# Reviewing a minibinder against a DUF4253 domain

A tryptophan marks this site, sitting on a strand near a helix that presents methionines and a phenylalanine. The target is a DUF4253 domain-containing protein from Gammaproteobacteria, possibly one domain of it, and the binder is a 92-residue minibinder.

Target sequence: MNEFDIIKEKKTNGANYDLSSEDIINKLIDWNSKYGVSISHVDHNRFEISFTTLPDNLEALAQDIYSFCPDIIEQGYGCLDEMIEMFEESEQLIPDSIKEQIEGVDLNDDGYGLKVLQNVMSKDKKLVLWWD

Starting binder: NEMSEEEKEEEKMERLKPLLIFFLVQQAGLGHKKAQEIVEEVLGKESLAELKKEYGPDKDELADKLYSYFRKKVGLSEDDADQITRLIISNI

Predicted starting complex, target first:
């Protein structure tokens, strides 16, 4: 019995990216051997992942996560400039959580979403991975 | 010389939209594009006017419809569907 068998039970997949439940389990086994991981809130297209230990330099892991789960950048952390614009256009203060995510990040930098991902990981050691 | 009731309502909806998109993306874990589509479907000017006209005095029935939509059509968890429904009801 594998600690990631819940992925099979929930049939979690990223079919739009040709990722099967077995592909996800194999990735989780690999990350577990390197960092120690646990998962929770598992559904058909998403789960929360917690890392026990993170490398000092997060760039390679962030790129690995982006390659595995492009949507969290392309439709998430890479869209914060648009979200900030919505709050500014409605004359509302930007939520504190967004300010924390973008701390030290140049939003004019192409690919800034990877730096945001690193900020989030370094603070919480947790992520929600999801595929549309 | 003062904003009409219709203009006040429209301004209120424009302020609500970013809050709902933020919730769907940051808390419920949906993509930004999908969150925008959902919010426009629910709070689009004509869609909201129809909902308020049909269910306006009976917010419990409107809340039930919204909760069901977020649970069944969007696929949110019970807690997330409850929270976003309450956010909408308290602002309309």

All structures and binding changes here are computed, not measured. Each candidate applies swaps to the template, the best design so far. Swaps always name binder residues.

## E14L + L30E

E14, in the binder's first helix, grazes target S90, while L30, in the following loop, brushes target Q75 and W130. With these swaps, predicted affinity falls. The binder shifts, L14 finds no steady partner, and E30 only skims target R46 and W130. Despite some new contacts, binder R15 loses its hold on target S90 and Q92, which may explain the decline.

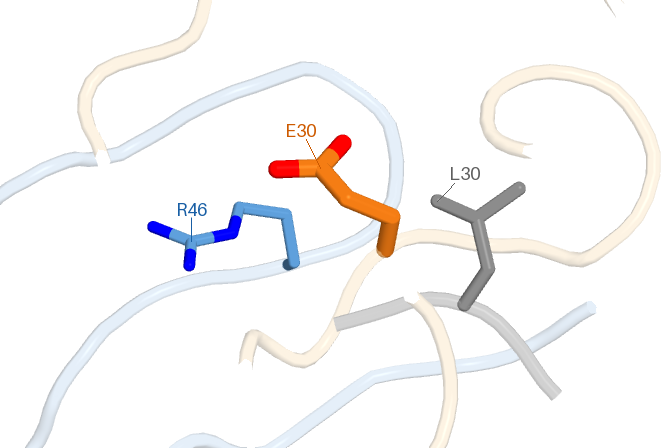
L30E near target R46, with the old side chain in gray, the new one in orange and the target in blue. Here and below, any dashes link polar atoms that lie close in one sampled model; the text counts only contacts that most of the models share.

## E14K + I21K + V25L

Along the first helix, E14 grazes target S90, I21 rests on target M86, and V25 on target M83. This trio probably leaves the binder binding far less tightly. No reliable placement emerges. Lysine plausibly suits the methionine surface poorly, but no swap can be blamed alone.

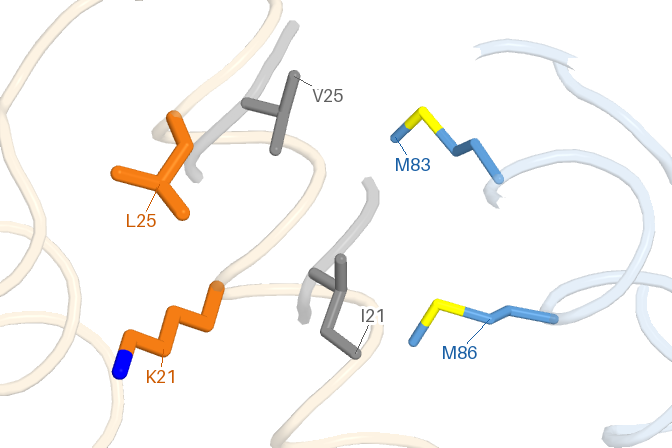
V25L and I21K with target M83 and M86.

## L30N + K33R + K34R

L30 brushes target Q75 and W130. In the second helix, K33 hydrogen-bonds through its backbone to target Q75, and K34 grazes target D132. Predicted binding deteriorates against the template. None of the replacements keeps a steady contact, so preserving positive charge seems insufficient to hold this end in place.

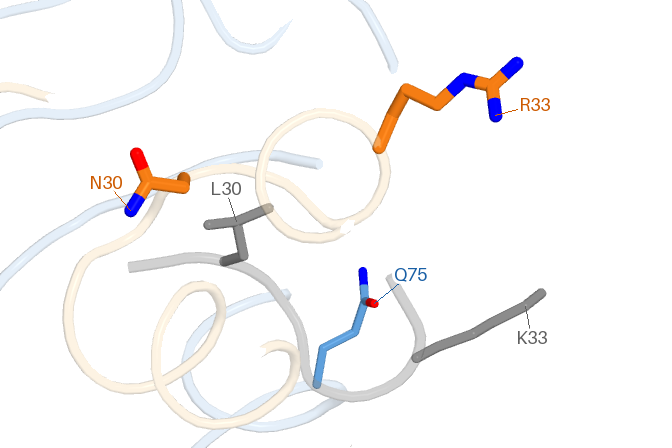
L30N and K33R with target Q75.

## E11L + E14L + L30V

E11 has no steady partner, while E14 and L30 lightly touch target S90 and target Q75 and W130, respectively. For this variant, the modelled interface binds better, and it becomes the template. L14 settles against target S90, and binder R15 adds a hydrogen bond to the target's E91 backbone. L11 remains unengaged, and V30 just reaches target W130. Removing glutamates near an acidic stretch of target may help, although E14L also appeared in a weaker candidate, so the credit stays shared.

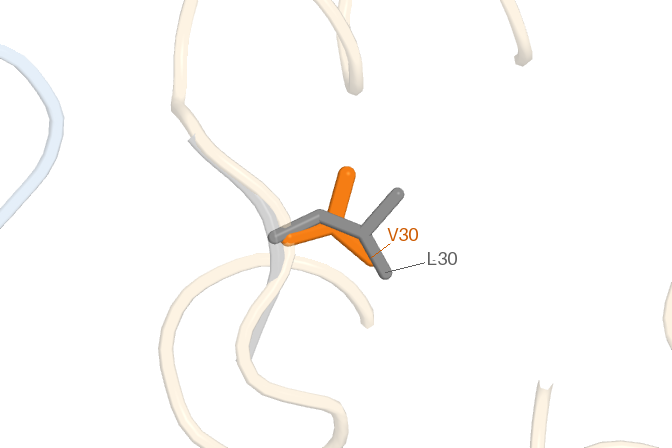
L30V, with no target residue close enough to draw.

## L14E + R15E + P18E

L14 lies against target S90. R15 hydrogen-bonds to the target backbone at S90 and E91, and both bonds to and leans on target Q92. P18 covers target M86 and F87. These swaps seem strongly unfavorable to predicted binding. The binder docks differently, with E14 and E15 disengaged and E18 just reaching target M86. Repulsion from target E89 and E91 is a plausible contributor, along with lost nonpolar contact.

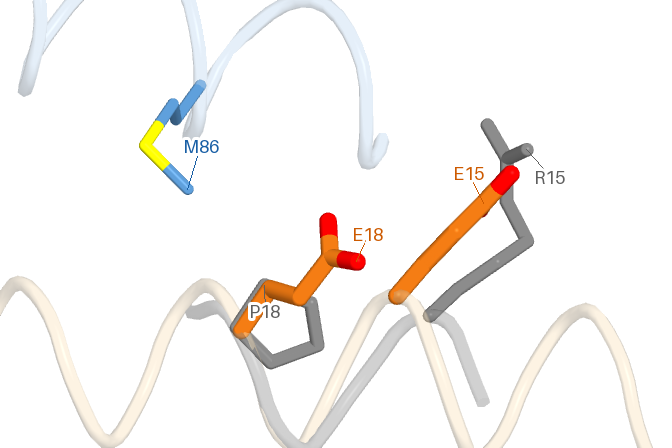
R15E and P18E with target M86, the old binder overlaid on the new pose.

## R15K + I21V + V25G

R15 holds the target's S90–Q92 stretch, while I21 and V25 cover target M86 and M83. Modified this way, the binder suffers a steep fall in predicted affinity. In a different pose, K15 grazes target M86, V21 has no steady contact, and G25 brushes target V128. Shrinking both hydrophobic side chains likely uncovers the methionines, and glycine may also loosen the helix.

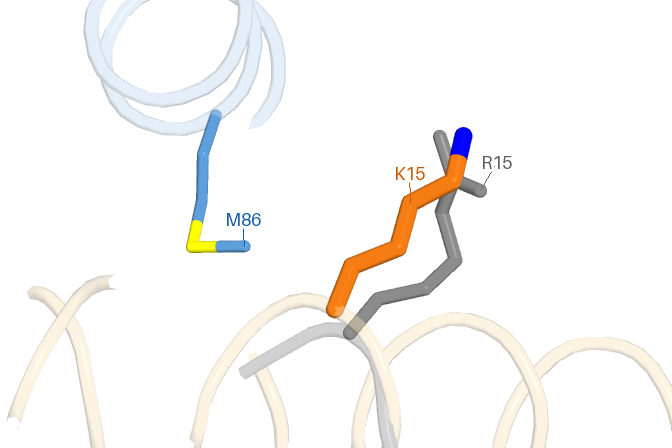
R15K with target M86, the old binder overlaid on the new pose.

## A28T

A28, at the end of the first helix, lightly touches target R46. Threonine here probably leaves binding much weaker. T28 makes a backbone hydrogen bond to target R46, but within a different pose. The contacts do not explain the loss, though a branched side chain may fit this helix end poorly.

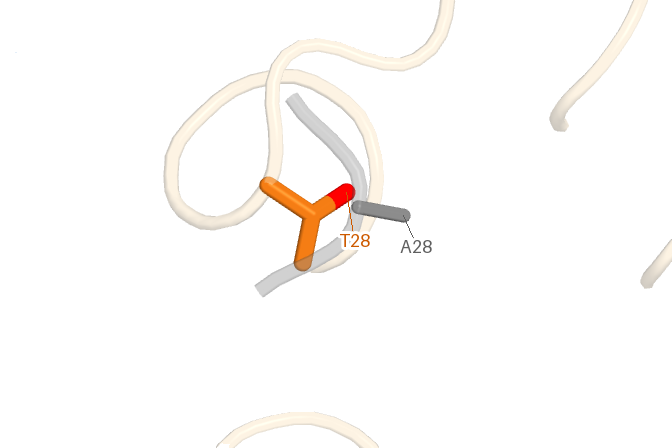
A28T, with no target residue close enough to draw.

## F22K + V25I

F22 nestles among target M83, F87, P95 and I98, and V25 adjoins target M83. Computed binding deteriorates relative to the template. The binder relocates: K22 meets target Q75 and C79 and forms a salt bridge with target E82, while I25 reaches target W130. The new ion pair apparently cannot repay leaving the hydrophobic pocket empty.

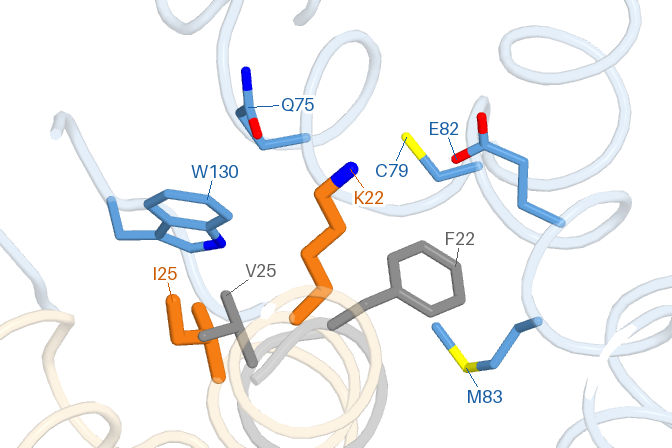
F22K and V25I with target Q75, C79, E82, M83 and W130, the old binder overlaid on the new pose.

## R15A + H32F

R15 grips target S90, E91 and Q92. H32, in the second helix, shares a backbone hydrogen bond with target Q75, contacts target C79 and hydrogen-bonds to target E82. This variant is predicted to bind about the same, and the template stays. A15 retains only the backbone bond to target Q92. F32 gives up the E82 bond but keeps the Q75 bond and spreads onto target M83 and M86. Added nonpolar contact may offset the lost polar bonds, or neither swap may matter much.

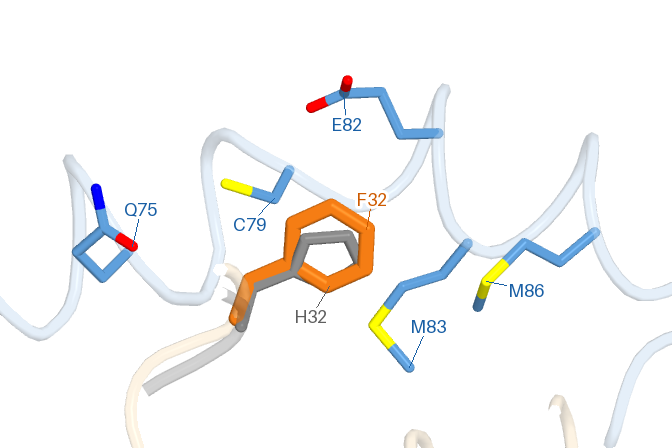
H32F with target Q75, C79, E82, M83 and M86.

## R15E + L19E

R15 binds the target's S90–Q92 stretch, and L19, a helical turn along, rests on target F87. The pair appears unfavorable to predicted binding. E15 keeps only the backbone bond to target Q92, and E19 merely skims target F87 and Q92. Since A15 loses the same bonds in a tolerated candidate, added negative charge near target E91 is a reasonable suspect.

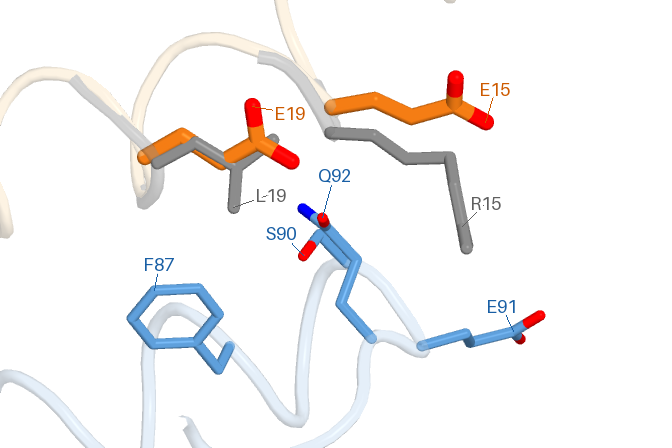
R15E and L19E with target F87, S90, E91 and Q92.

## G29Y

G29, in the loop between the first two helices, only grazes target W130. With tyrosine there, predicted affinity rises, giving a new template. Y29 lies against target R46, V128 and W130. Its ring likely covers a patch of strand that glycine left bare, and as a lone swap it earns the credit.

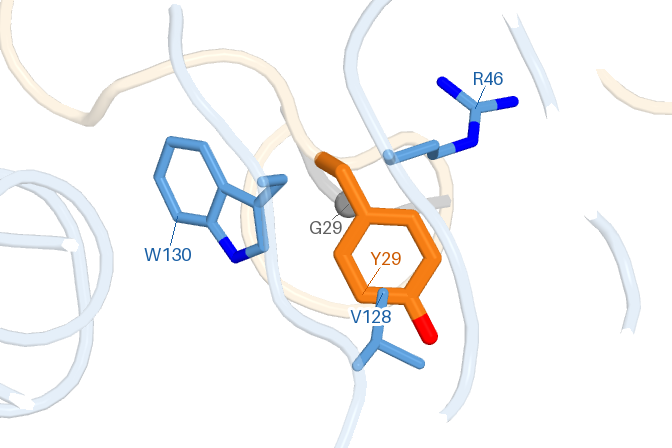
G29Y with target R46, V128 and W130.

## L14G + P18N

L14 contacts target S90, and P18 sits over target M86 and F87. These swaps probably leave the binder holding far less tightly. The pose changes, G14 loses contact, and N18 keeps target M86 but not F87. Reduced nonpolar cover and a more flexible helix could both contribute.

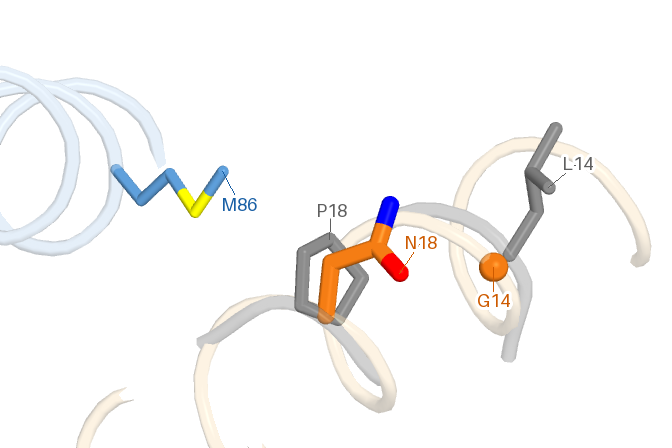
P18N and L14G with target M86, the old binder overlaid on the new pose.

## F22W + V25W + H32R

F22 fills the pocket of target M83, F87, P95 and I98, V25 touches target M83, and H32 engages target Q75, C79 and E82. Modelled binding deteriorates sharply. W22 keeps the same partners, W25 meets target G76 and M83, and R32 forms a salt bridge with target E82. However, the backbone bonds from binder positions 32 and 33 to target Q75 disappear, as does that from binder G31 to target D132. The extra bulk may pry this region away.

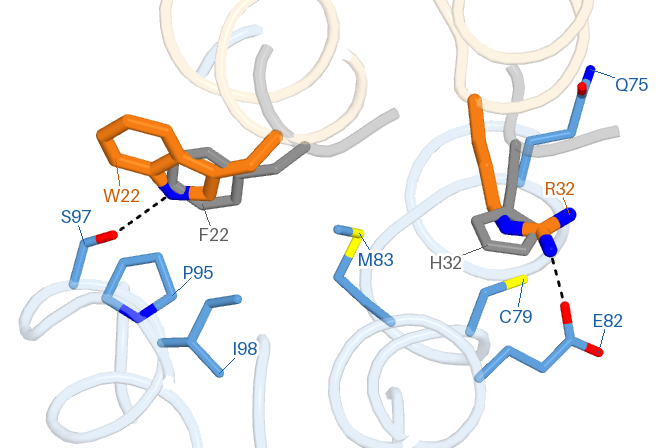
F22W and H32R with target Q75, C79, E82, M83, P95, S97 and I98.

## Y29L + Q36L

Y29 covers target R46, V128 and W130, while Q36, in the second helix, brushes target E82. The variant's computed interface binds about as well, so the template is unchanged. L29 still covers target V128 and W130 and makes a backbone bond to target R46. L36 only grazes target M86, and binder I21 gains target M83. Position 29 seems to need hydrophobic bulk more than an aromatic ring.

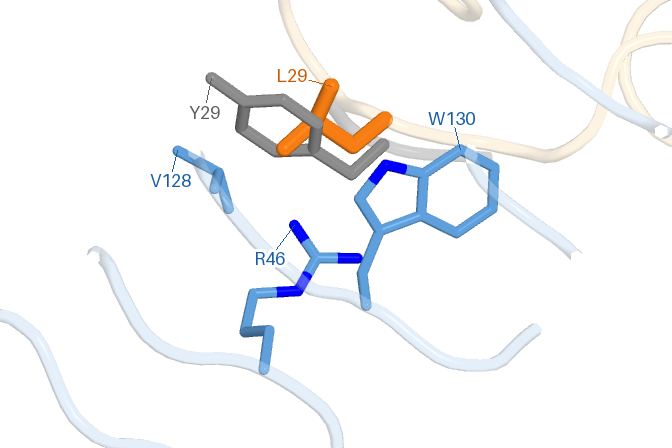
Y29L with target R46, V128 and W130.

## P18G + V25L + K34M

P18 contacts target M86 and F87, V25 contacts target M83, and K34 skims target D132. The combination seems highly unfavorable to predicted binding. The binder has no dependable docking position, leaving the cause unclear. V25L features in both candidates with this result, but is never tested alone.

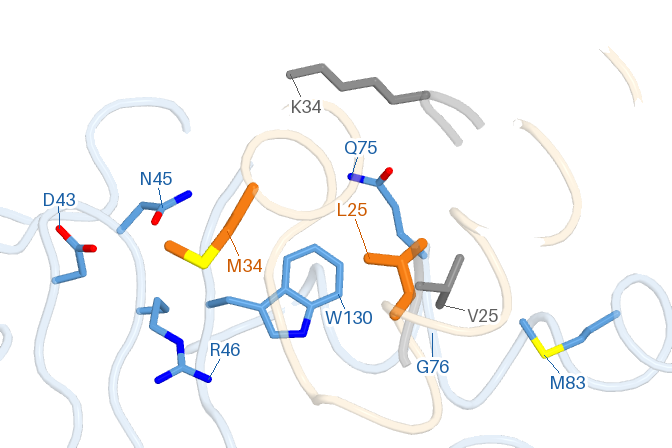
V25L and K34M with target D43, N45, R46, Q75, G76, M83 and W130.

## P18E

P18 sits against target M86 and F87. With this single swap, expected affinity falls sharply. The binder takes another pose, where E18 only brushes target M86. A carboxylate likely pays too high a price for shedding water against this nonpolar patch.

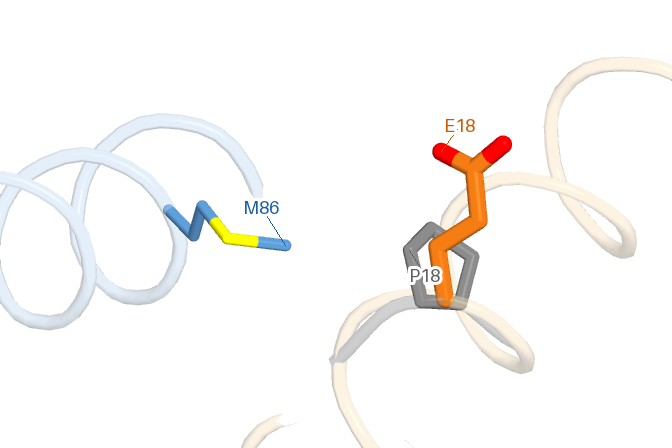
P18E with target M86, the old binder overlaid on the new pose.

## F22L

F22 touches target M83, F87, P95 and I98. Leucine probably leaves binding about as tight, and the template keeps F22. L22 retains target F87, P95 and I98, while binder H32 picks up the released M83. The pocket apparently accepts a smaller hydrophobic side chain.

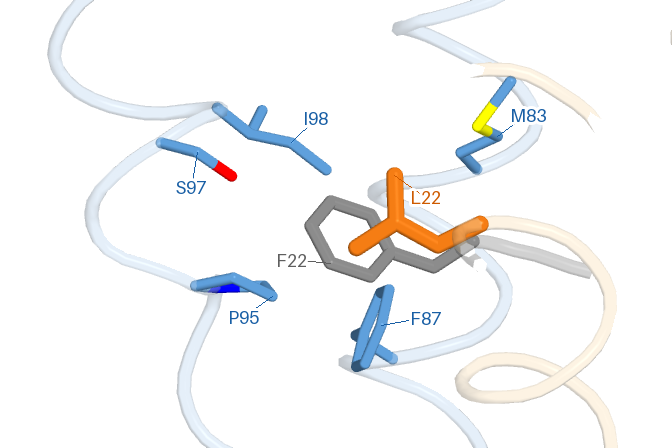
F22L with target M83, F87, P95, S97 and I98.

## P18T + L19N

P18 covers target M86 and F87, and L19 also leans on target F87. Predicted binding improves over the template, and both swaps are kept. T18 preserves proline's contacts, and N19 trades F87 for a hydrogen bond to target Q92. Binder L11 now reaches target S90 and E91, and R15 nestles against S90. Threonine's methyl group may maintain nonpolar cover while asparagine suits the polar rim, but their contributions cannot be separated.

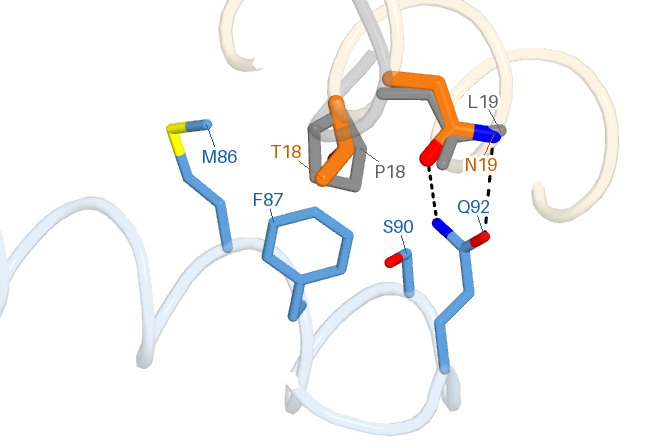
P18T and L19N with target M86, F87, S90 and Q92.

## The best design and what the target wants

The best design carries E11L + E14L + P18T + L19N + G29Y + L30V. It is predicted to bind far better than the start, with a confidently modelled interface.

Final binder: NEMSEEEKEELKMLRLKTNLIFFLVQQAYVGHKKAQEIVEEVLGKESLAELKKEYGPDKDELADKLYSYFRKKVGLSEDDADQITRLIISNI

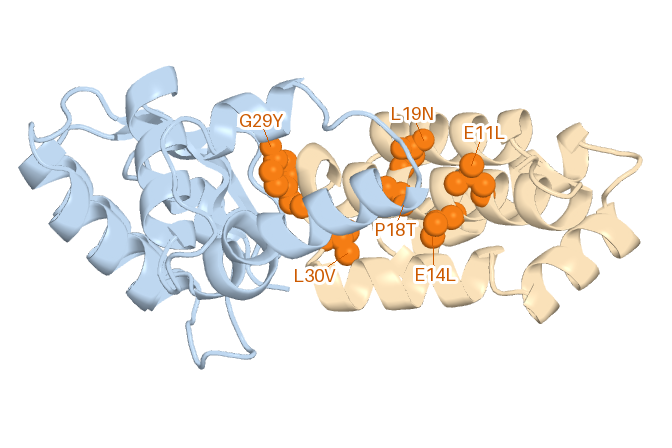
The final complex, with the target in pale blue, the binder in pale orange and side chains changed from the start as orange spheres.

The predictions favor a largely hydrophobic helix face over target M83, M86 and F87. That means compact, uncharged proline or threonine at binder position 18, isoleucine at 21, valine at 25, and phenylalanine or leucine at 22, reaching toward target P95 and I98. At 29, they favor tyrosine or leucine over target V128 and W130.

Around the target's S90–Q92 stretch, the favored design has leucines at binder positions 11 and 14, arginine at 15 and asparagine at 19, while binder Q26 hydrogen-bonds to target Q101. At the other end, it keeps backbone bonds from binder positions 31–33 to target D132 and Q75, with histidine or possibly phenylalanine at 32.

The clearest swaps to avoid are glutamate at 18 and threonine at 28. Combined swaps also argue against acids at 15 and 19, lysine at 21 or 22, glycine along the contact helix, and crowding positions 22, 25 and 32 together, even when a salt bridge results.